# Substitutions in a Minibinder Against an OsmC Family Peroxiredoxin

The target is an OsmC family peroxiredoxin from *Mycolicibacterium*; the sequence shown may be one domain of it.

Target sequence: MTELWVERTGVRRYTGRSTRGAEVLVGSEDVEGVFTPGELLKIALAACSGMSSDHALRTRLGDDYDATIHVSGPADREQERYPLLEENMEVDLSALSEEEIRKLRVIVERSIEKVCTVGRTLKTGTEVTFEVTRK

Starting binder, 82 residues: GSRRLAELFQRNYGEVARYIEREFARSGLAAEDADYALDDLSHLAKGGRLDEASVKQSLRQLFDNDEIEEIVMRALRRIEAQ

The two are predicted to dock like this:
């Protein structure tokens, strides 16, 4: 089973790691070359949406289709949360008829709704616990 | 395999469509969902990927409904048995 952790690597800096050898640099928004935790949340959502819709898109566009998902959503400073996250997928649909595009949009939306764990977690919320223990 | 089933599906589209539409209606399932299911099958067939694993993955992602999966798989087995 994959284990995940972050190690403190500096003032307001952490490095995320996994037992599969993955690494991600995390820090404040004024640090060049790293993601903030909020940015990583948005990146995780966008990637999950893309991966959740990949089968539907490959089926209609082939394995080599090109797509970009833009994701945005400002924080509510009073509540310290993101009240709205928006995603926009850009993909070349020129090989499809208008009817096929209309159906594709619904199919992609349904696939994301049913399969995207990150999206479903954000929409429903989840229990989070935190403990401090000595090393 | 999947190429053979795709050819059978394409040759027997009318029969498959009528079966799926009728079984969805009998089960109280939306006619619109039958249309989406047929669209998925048609695209899988065009790509030569109409096989049990791909169909089940598509139906799970689109509907997550065991009854729909059962109806669609039955429709495909019927033309395969011909």
């Amino acid at each position: 089973m994959t284990e995940l952790w972050v190690e403190r690597t500096g003032v307001r800096r952490y490095t995320g790691r996994s037992t599969r050898g993955a690494e991600v640099l995390v820090g404040s928004e004024d640090v060049e070359g790293v993601f903030t935790p909020g940015e990583l949340l948005k990146i995780a959502l966008a990637a999950c949406s893309g991966m959740s819709s990949d089968h539907a898109l490959r089926t209609r566009l082939g394995d080599d289709y090109d797509a970009t998902i833009h994701v945005s959503g400002p924080a509510d400073r009073e509540q310290e949360r993101y009240p709205l996250l928006e995603e926009n997928m850009e993909v070349d649909l020129s090989a499809l008829s208008e009817e096929e595009i209309r159906k594709l949009r619904v199919i992609v939306e349904r696939s994301i709704e049913k399969v995207c764990t990150v999206g479903r977690t954000l929409k429903t919320g989840t229990e989070v616990t935190f403990e401090v223990t000595r090393k | 395999g999947s190429r053979r089933l795709a050819e059978l599906f394409q040759r027997n589209y009318g029969e498959v469509a009528r079966y799926i539409e009728r079984e969805f209606a009998r089960s109280g399932l939306a006619a619109e969902d039958a249309d989406y299911a047929l669209d998925d099958l048609s695209h899988l067939a065009k790509g030569g990927r109409l096989d049990e694993a791909s169909v089940k993955q598509s139906l799970r992602q689109l509907f997550d409904n065991d009854e729909i999966e059962e109806i669609v798989m039955r429709a495909l087995r019927r033309i395969e048995a011909q």

Every structure and every verdict on binding here comes from computation, not from an experiment.

1. Might the D35→E, Y36→I variant, changed at two neighboring positions on the binder's helix 2, be expected to bind the target more poorly than the starting design, the best design so far? Result: Yes, poorer binding is expected, and the starting design stands. In it, binder D35 forms a salt bridge with target K103, while Y36 packs against target K103, V106 and R110. The variant has no reliably modelled pose, so its new contacts cannot be read. Isoleucine lacks tyrosine's aromatic ring, which may matter here, but the two substitutions are not separated.

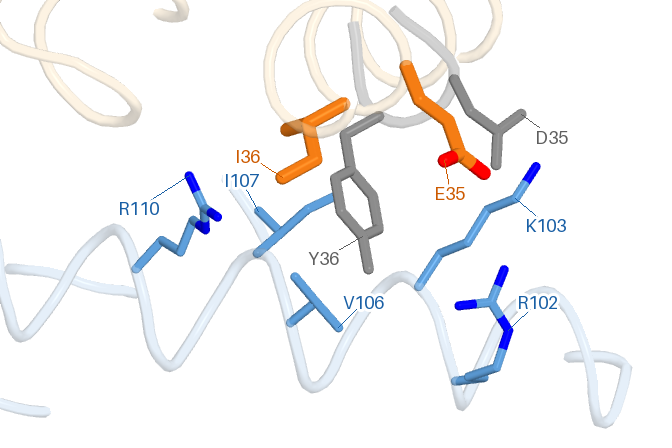
Binder substitutions Y36→I and D35→E near target R102, K103, V106, I107 and R110, with the old side chains gray, the new ones orange and the target's residues blue. These views use one predicted model apiece and draw its polar contacts as dashes; the description keeps to bonds found in a majority of the models.

2. Good or bad for binding: R60→E on helix 3 together with F63→E in the loop that follows? Result: Bad, by prediction; neither substitution is kept. The originals do little themselves: binder R60 only grazes target K114, and F63 only grazes target R110 and K114. Glutamate could in principle attract those basic residues, yet the model finds no dependable placement for the variant. The contacts leave the loss unexplained.

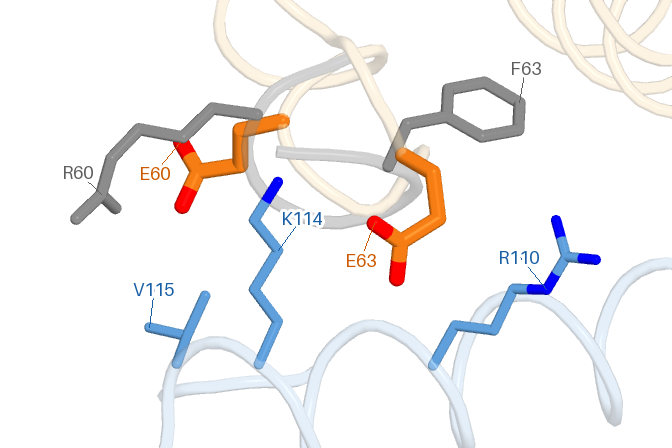
Binder substitutions R60→E and F63→E near target R110, K114 and V115.

3. How does the D40→M, E69→L variant, with one change on helix 2 and one on helix 4, stack up against the best design so far on binding? Result: Behind it, the prediction says, so the design is unchanged. Binder D40 makes a salt bridge with target R60; E69 holds no lasting contact with the target. Methionine carries no charge to pair with R60, which is a likely part of the problem, though the variant's pose is too uncertain to confirm it.

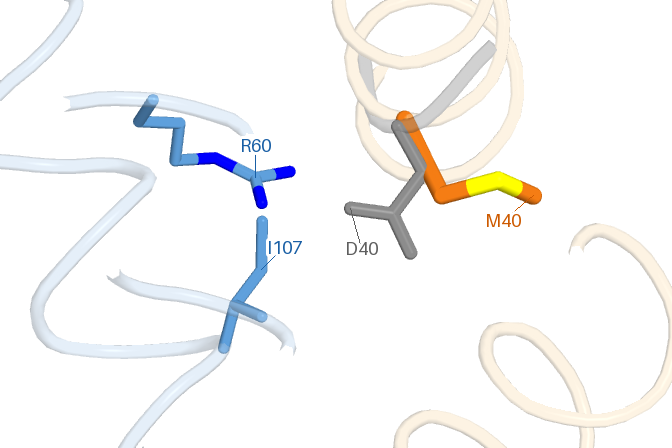
Binder substitution D40→M near target R60 and I107.

4. Would Y36→V on helix 2, combined with R49→D in the loop after it, be a step backward for this binder? Result: Yes, predicted binding worsens, and both original residues remain. Y36 packs on target K103, V106 and R110. R49 has a mixed role, bridging to target D63 while sitting close to the like-charged target R58. Valine offers a smaller, non-aromatic surface, and aspartate cannot pair with D63. Either could contribute, but no trustworthy pose shows what replaces the old contacts.

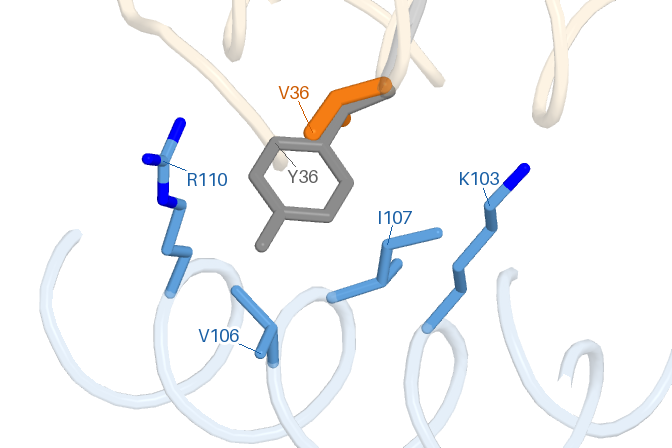
Binder substitution Y36→V near target K103, V106, I107 and R110, with the variant laid onto the earlier design's pose.

5. Might the E32→I variant, a single change on helix 2, be expected to bind the target more poorly? Result: Yes, poorer binding is expected, and E32 stays. This glutamate makes only marginal contact with target R110. Isoleucine removes a negative charge near a positive one, a plausible reason for the loss. Since the substitution stands alone, the predicted drop belongs to it, even though the variant's pose is unclear.

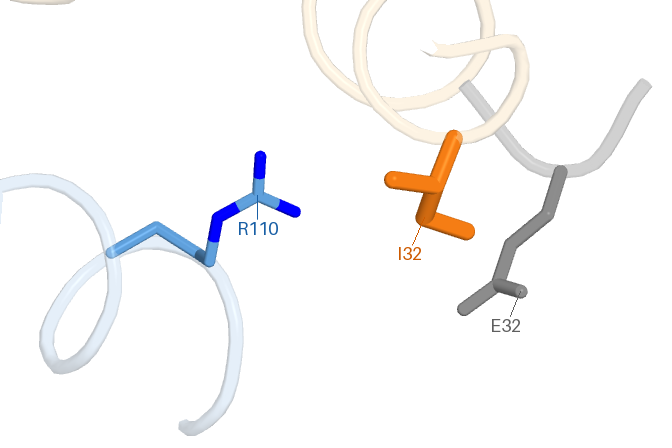
Binder substitution E32→I near target R110.

6. Good or bad for binding: H43→W, alone, on helix 2? Result: Good, and by a large predicted margin; W43 becomes part of the best design so far. Histidine packs on target R60 and E100 and hydrogen-bonds to E100. Tryptophan gives up that hydrogen bond but packs on R60, E100 and also L96. The salt bridge between binder K46 and target E100 disappears too. The larger aromatic surface probably outweighs these polar losses.

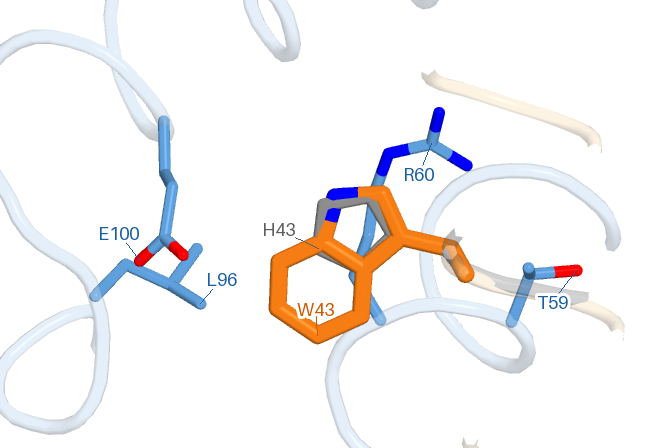
Binder substitution H43→W near target T59, R60, L96 and E100.

7. How does the L59→V, L62→T variant, changed twice on helix 3, stack up against the best design so far on binding? Result: Ahead of it, according to the prediction, and both substitutions carry forward. Position 59 has no steady target contact before or after. L62 packs on target I107 and R110; T62 instead hydrogen-bonds to R110 through its backbone. Elsewhere, Y36 gains packing on target I107, and Q61 gains hydrogen bonds to the backbones of target S52 and S111, while D39 loses a salt bridge with K103. The gain may reflect this wider rearrangement, not threonine's side chain.

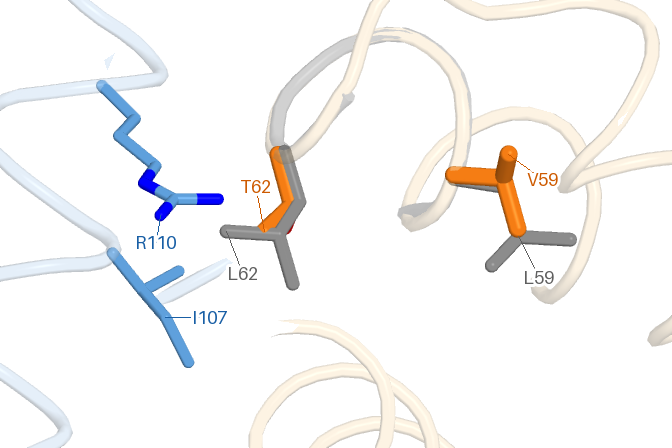
Binder substitutions L62→T and L59→V near target I107 and R110.

8. Would R49→D in the loop after helix 2, with S54→Q on helix 3, be a step backward for this binder? Result: Yes, predicted binding worsens greatly, and neither change is adopted. R49's salt bridge with target D63 vanishes, and D49 finds no steady partner. Position 54 merely brushes target H55 either way. Q61 loses its side-chain hydrogen bond to the S52 backbone and its packing on S111, and Q57 loses a hydrogen bond to H55. Aspartate's charge is wrong for pairing with D63, a probable contributor.

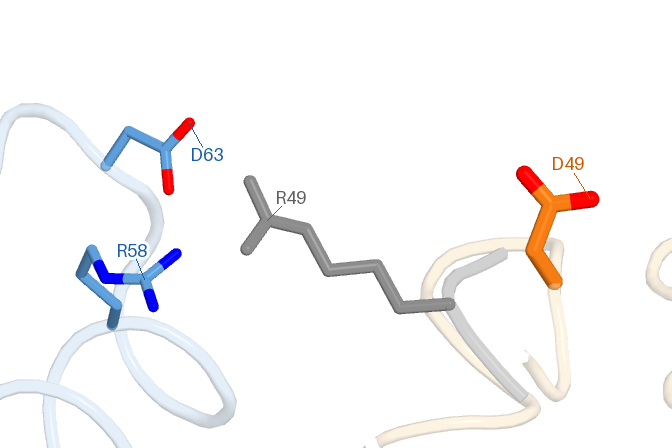
Binder substitution R49→D near target R58 and D63.

9. Might a variant with S27→A on helix 1, D33→E and D40→N on helix 2, and D51→N in a loop be expected to bind the target more poorly? Result: No; it should bind better, and all four substitutions are carried forward. E33 keeps the salt bridge with target R110. N40 replaces a salt bridge to target R60 with a hydrogen bond. Positions 27 and 51 have no steady target contact. The backbone of S54 gains a hydrogen bond to H55, while Y36 loses its packing on I107. These mixed changes do not clearly explain the gain or say which substitution earns it.

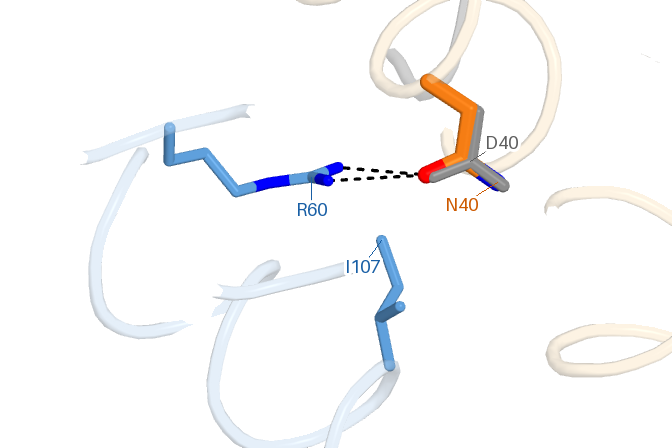
Binder substitution D40→N near target R60 and I107.

10. Good or bad for binding: N40→W on helix 2 with R60→Y on helix 3? Result: Good, by prediction, and both join the best design so far. N40 only hydrogen-bonds to target R60, whereas W40 packs across target H55, A56, T59, R60 and I107. Binder R60 barely reaches target K114 and V115; Y60 packs on both and adds a backbone hydrogen bond to K114. Y36 again packs on I107, though Q57 loses its hydrogen bond to H55. Two new aromatic surfaces are a likely source of the gain, but their shares are unknown.

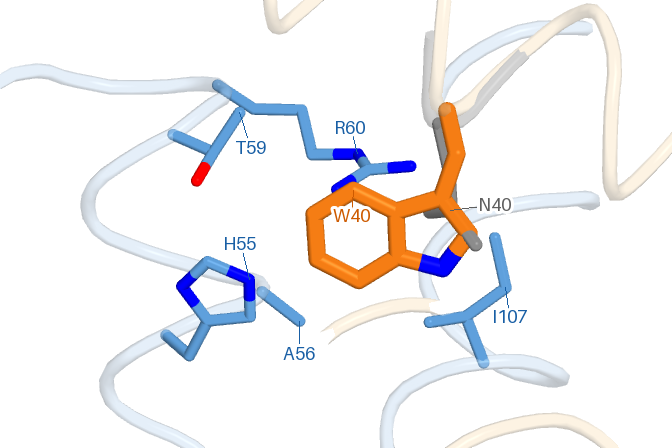
Binder substitution N40→W near target H55, A56, T59, R60 and I107.

11. How does the variant with D39→N and W43→M on helix 2, Q57→N on helix 3 and D64→L in the following loop stack up against the best design so far on binding? Result: Far behind it, as predicted, so all four originals stay. D39 bridges to target R60 and packs on K103; W43 packs on R60, L96 and E100; Q57 packs on H55; D64 bridges to K114. The variant removes two negative charges and an aromatic ring, a reasonable explanation, but its pose is unresolved and the effects cannot be divided.

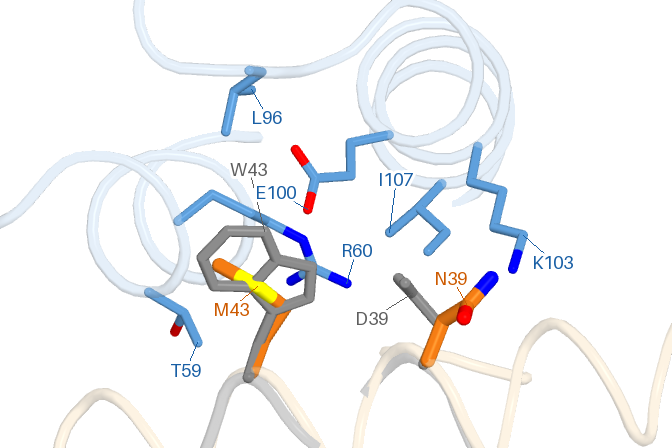
Binder substitutions D39→N and W43→M near target T59, R60, L96, E100, K103 and I107, with the variant laid onto the earlier design's pose.

12. Would E33→D and W40→D, both on helix 2, be a step backward for this binder? Result: Yes, predicted binding worsens, and E33 and W40 remain. D33 still bridges to target R110. D40 forms a salt bridge with target R60 but gives up tryptophan's packing on H55, A56, T59, R60 and I107. Q61 also loses its hydrogen bonds with S111, while gaining one to the S52 backbone. One new charge pair probably does not repay the lost packing.

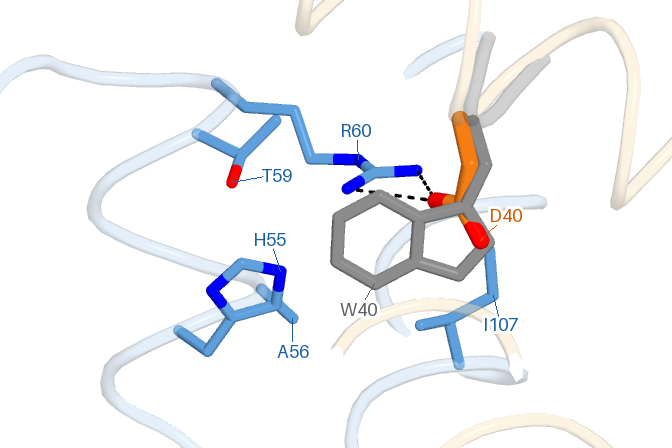
Binder substitution W40→D near target H55, A56, T59, R60 and I107.

13. Might the E33→K, D35→Y variant, altered twice on helix 2, be expected to bind the target more poorly? Result: Yes, much poorer binding is expected, and neither substitution is retained. E33 forms a salt bridge with target R110; lysine would place positive charge near positive charge, a likely liability. D35 now has only slight contact with K103. No firm pose emerges for the variant, so tyrosine's own effect stays unknown.

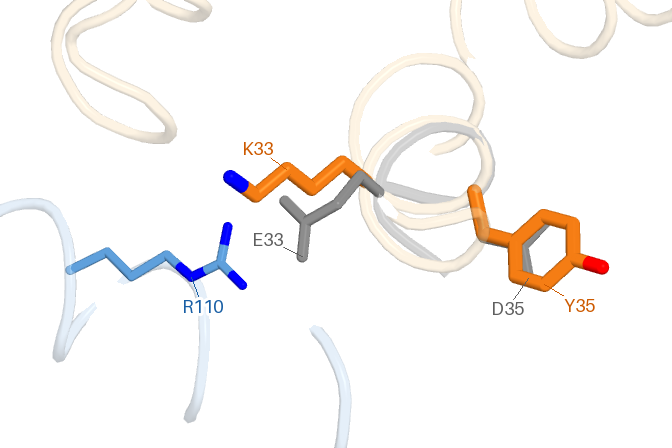
Binder substitutions D35→Y and E33→K near target R110, with the variant laid onto the earlier design's pose.

14. Good or bad for binding: L44→Y on helix 2 plus D64→L in the loop after helix 3? Result: Bad, with a large predicted loss; L44 and D64 are kept. L44 packs on target T59, and D64 bridges to target K114. Leucine at 64 cannot supply the negative charge that pairs with K114, which may explain part of the drop. The variant's contacts are not dependable enough to judge Y44.

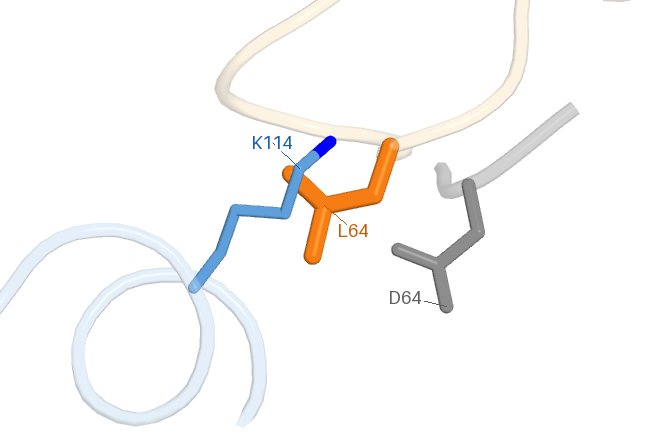
Binder substitution D64→L near target K114, with the variant laid onto the earlier design's pose.

15. How does the E33→D, R49→S variant, changed on helix 2 and in the loop after it, stack up against the best design so far on binding? Result: Far behind it, the prediction says, and the design does not change. E33 bridges to target R110, a role aspartate can also fill. R49 packs on target R58 despite their like charges. Serine is too small to offer the same surface, a possible cause, but with no settled pose the size of the loss remains unexplained.

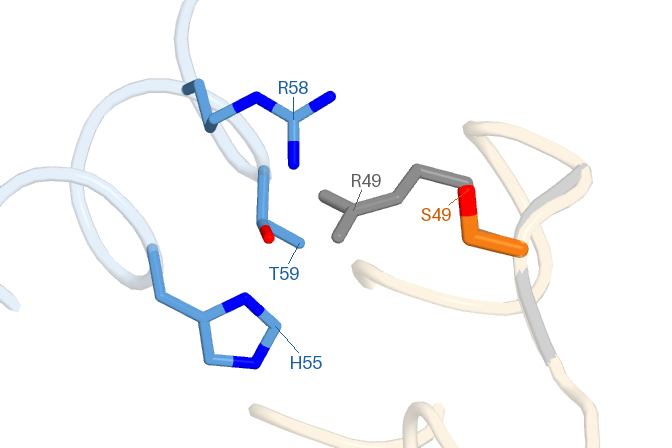
Binder substitution R49→S near target H55, R58 and T59, with the variant laid onto the earlier design's pose.

16. Would W43→H on helix 2, together with Y60→R on helix 3, be a step backward for this binder? Result: Yes, predicted binding worsens greatly, and both aromatic residues stay. W43 packs on target R60, L96 and E100, and Y60 packs on K114 and V115 while its backbone hydrogen-bonds to K114. Neither replacement holds a steady target contact. F63's backbone hydrogen bond and D64's salt bridge, both to K114, also go. Losing two aromatic surfaces at once plausibly drives the decline.

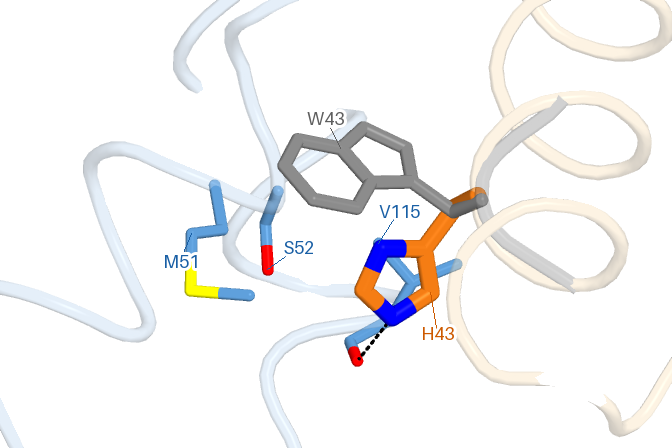
Binder substitution W43→H near target M51, S52 and V115, with the old binder laid onto the new pose.

17. Might a variant with E33→M, W40→F and L44→F on helix 2 and Q61→R on helix 3 be expected to bind the target more poorly? Result: Yes, much poorer binding is expected, and all four changes are dropped. E33 bridges to target R110; W40 packs on H55, A56, T59, R60 and I107; L44 packs on T59; Q61 packs on H55 and S111 and hydrogen-bonds with S111. Methionine cannot replace E33's charge, and phenylalanine is smaller than tryptophan. Both may hurt, but the model gives no sure pose.

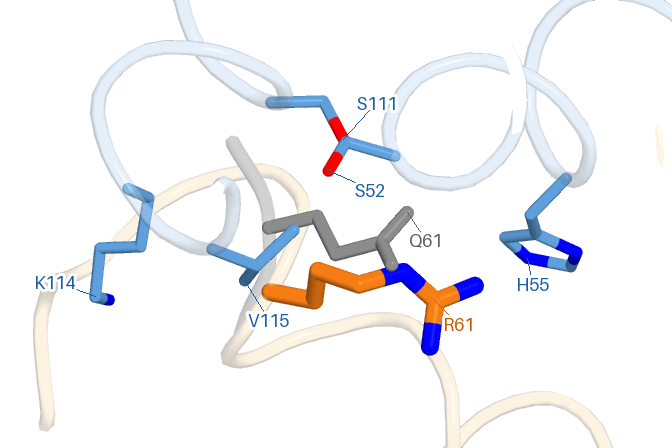
Binder substitution Q61→R near target S52, H55, S111, K114 and V115, with the variant laid onto the earlier design's pose.

18. Good or bad for binding: E33→R, Y36→N and L44→M on helix 2, with D64→N in the loop after helix 3? Result: Bad, with a large predicted loss, and none is kept. E33 and D64 bridge to target R110 and K114; Y36 packs on K103, V106, I107 and R110; L44 packs on T59. The variant puts an arginine where an acid faces R110 and removes another acid near K114, so unfavorable charge is a likely factor. Its pose is uncertain, and the individual effects remain mixed.

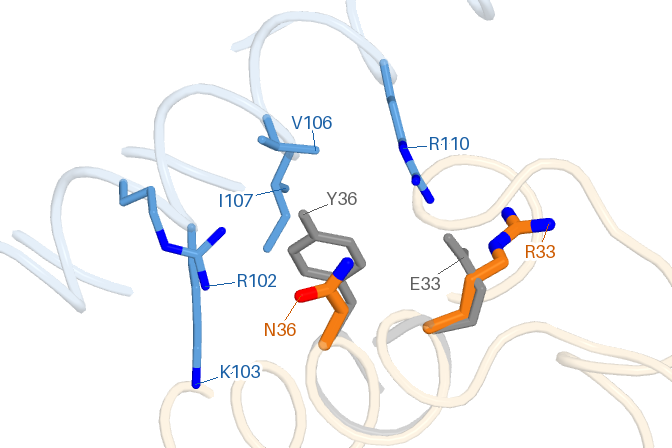
Binder substitutions Y36→N and E33→R near target R102, K103, V106, I107 and R110, with the variant laid onto the earlier design's pose.

The variant from question 10 is therefore the overall best, with predicted binding far better than the starting design's. It carries S27→A, D33→E, D40→W, H43→W, D51→N, L59→V, R60→Y and L62→T.

Final binder: GSRRLAELFQRNYGEVARYIEREFARAGLAAEEADYALDWLSWLAKGGRLNEASVKQSVYQTFDNDEIEEIVMRALRRIEAQ

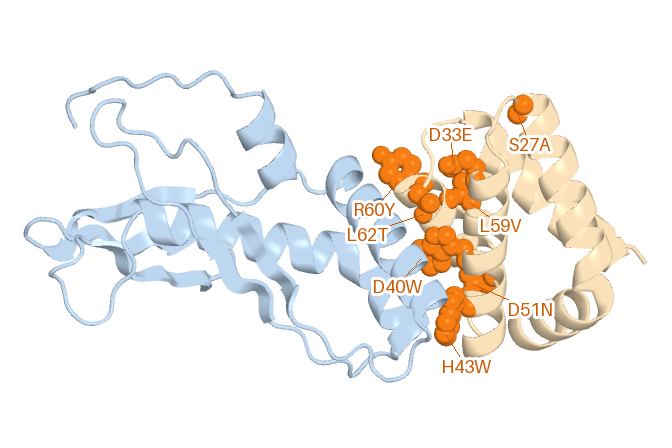
The whole final complex, with the target pale blue, the binder pale orange and the side chains that differ from the start shown as orange spheres.

**What this target wants from a binder**

The predictions favor broad aromatic side chains on helix 2, set among acids that answer a largely basic target surface. W43 has the clearest support, since H43→W was tried alone: it packs on target R60, L96 and E100. W40 covers H55, A56, T59, R60 and I107, and every variant that replaces it falls behind. Y36 spans K103, V106, I107 and R110; isoleucine, valine and asparagine there appear only in losing variants, always with other changes. L44 packs on T59, and its tested replacements also lose, again in company.

Acids suit the positions facing basic residues: E33 toward R110, D39 toward R60 and D64 toward K114. Aspartate at 33 can keep the R110 salt bridge, but lysine, arginine and methionine there occur only in much weaker predicted binders. E32 is worth keeping too, since isoleucine alone costs predicted binding.

On helix 3, Y60 packs on K114 and V115, Q61 hydrogen-bonds with S111, and T62 contributes through its backbone. R49 is a caution against judging by charge alone: it sits near the like-charged R58, yet variants with aspartate or serine there do worse.

What to avoid, then, is trading the aromatic residues at 36, 40 and 43 for smaller side chains, or placing positive charge opposite R110. Because most substitutions were tested together, these remain leanings of the model, and single changes would be needed to separate them.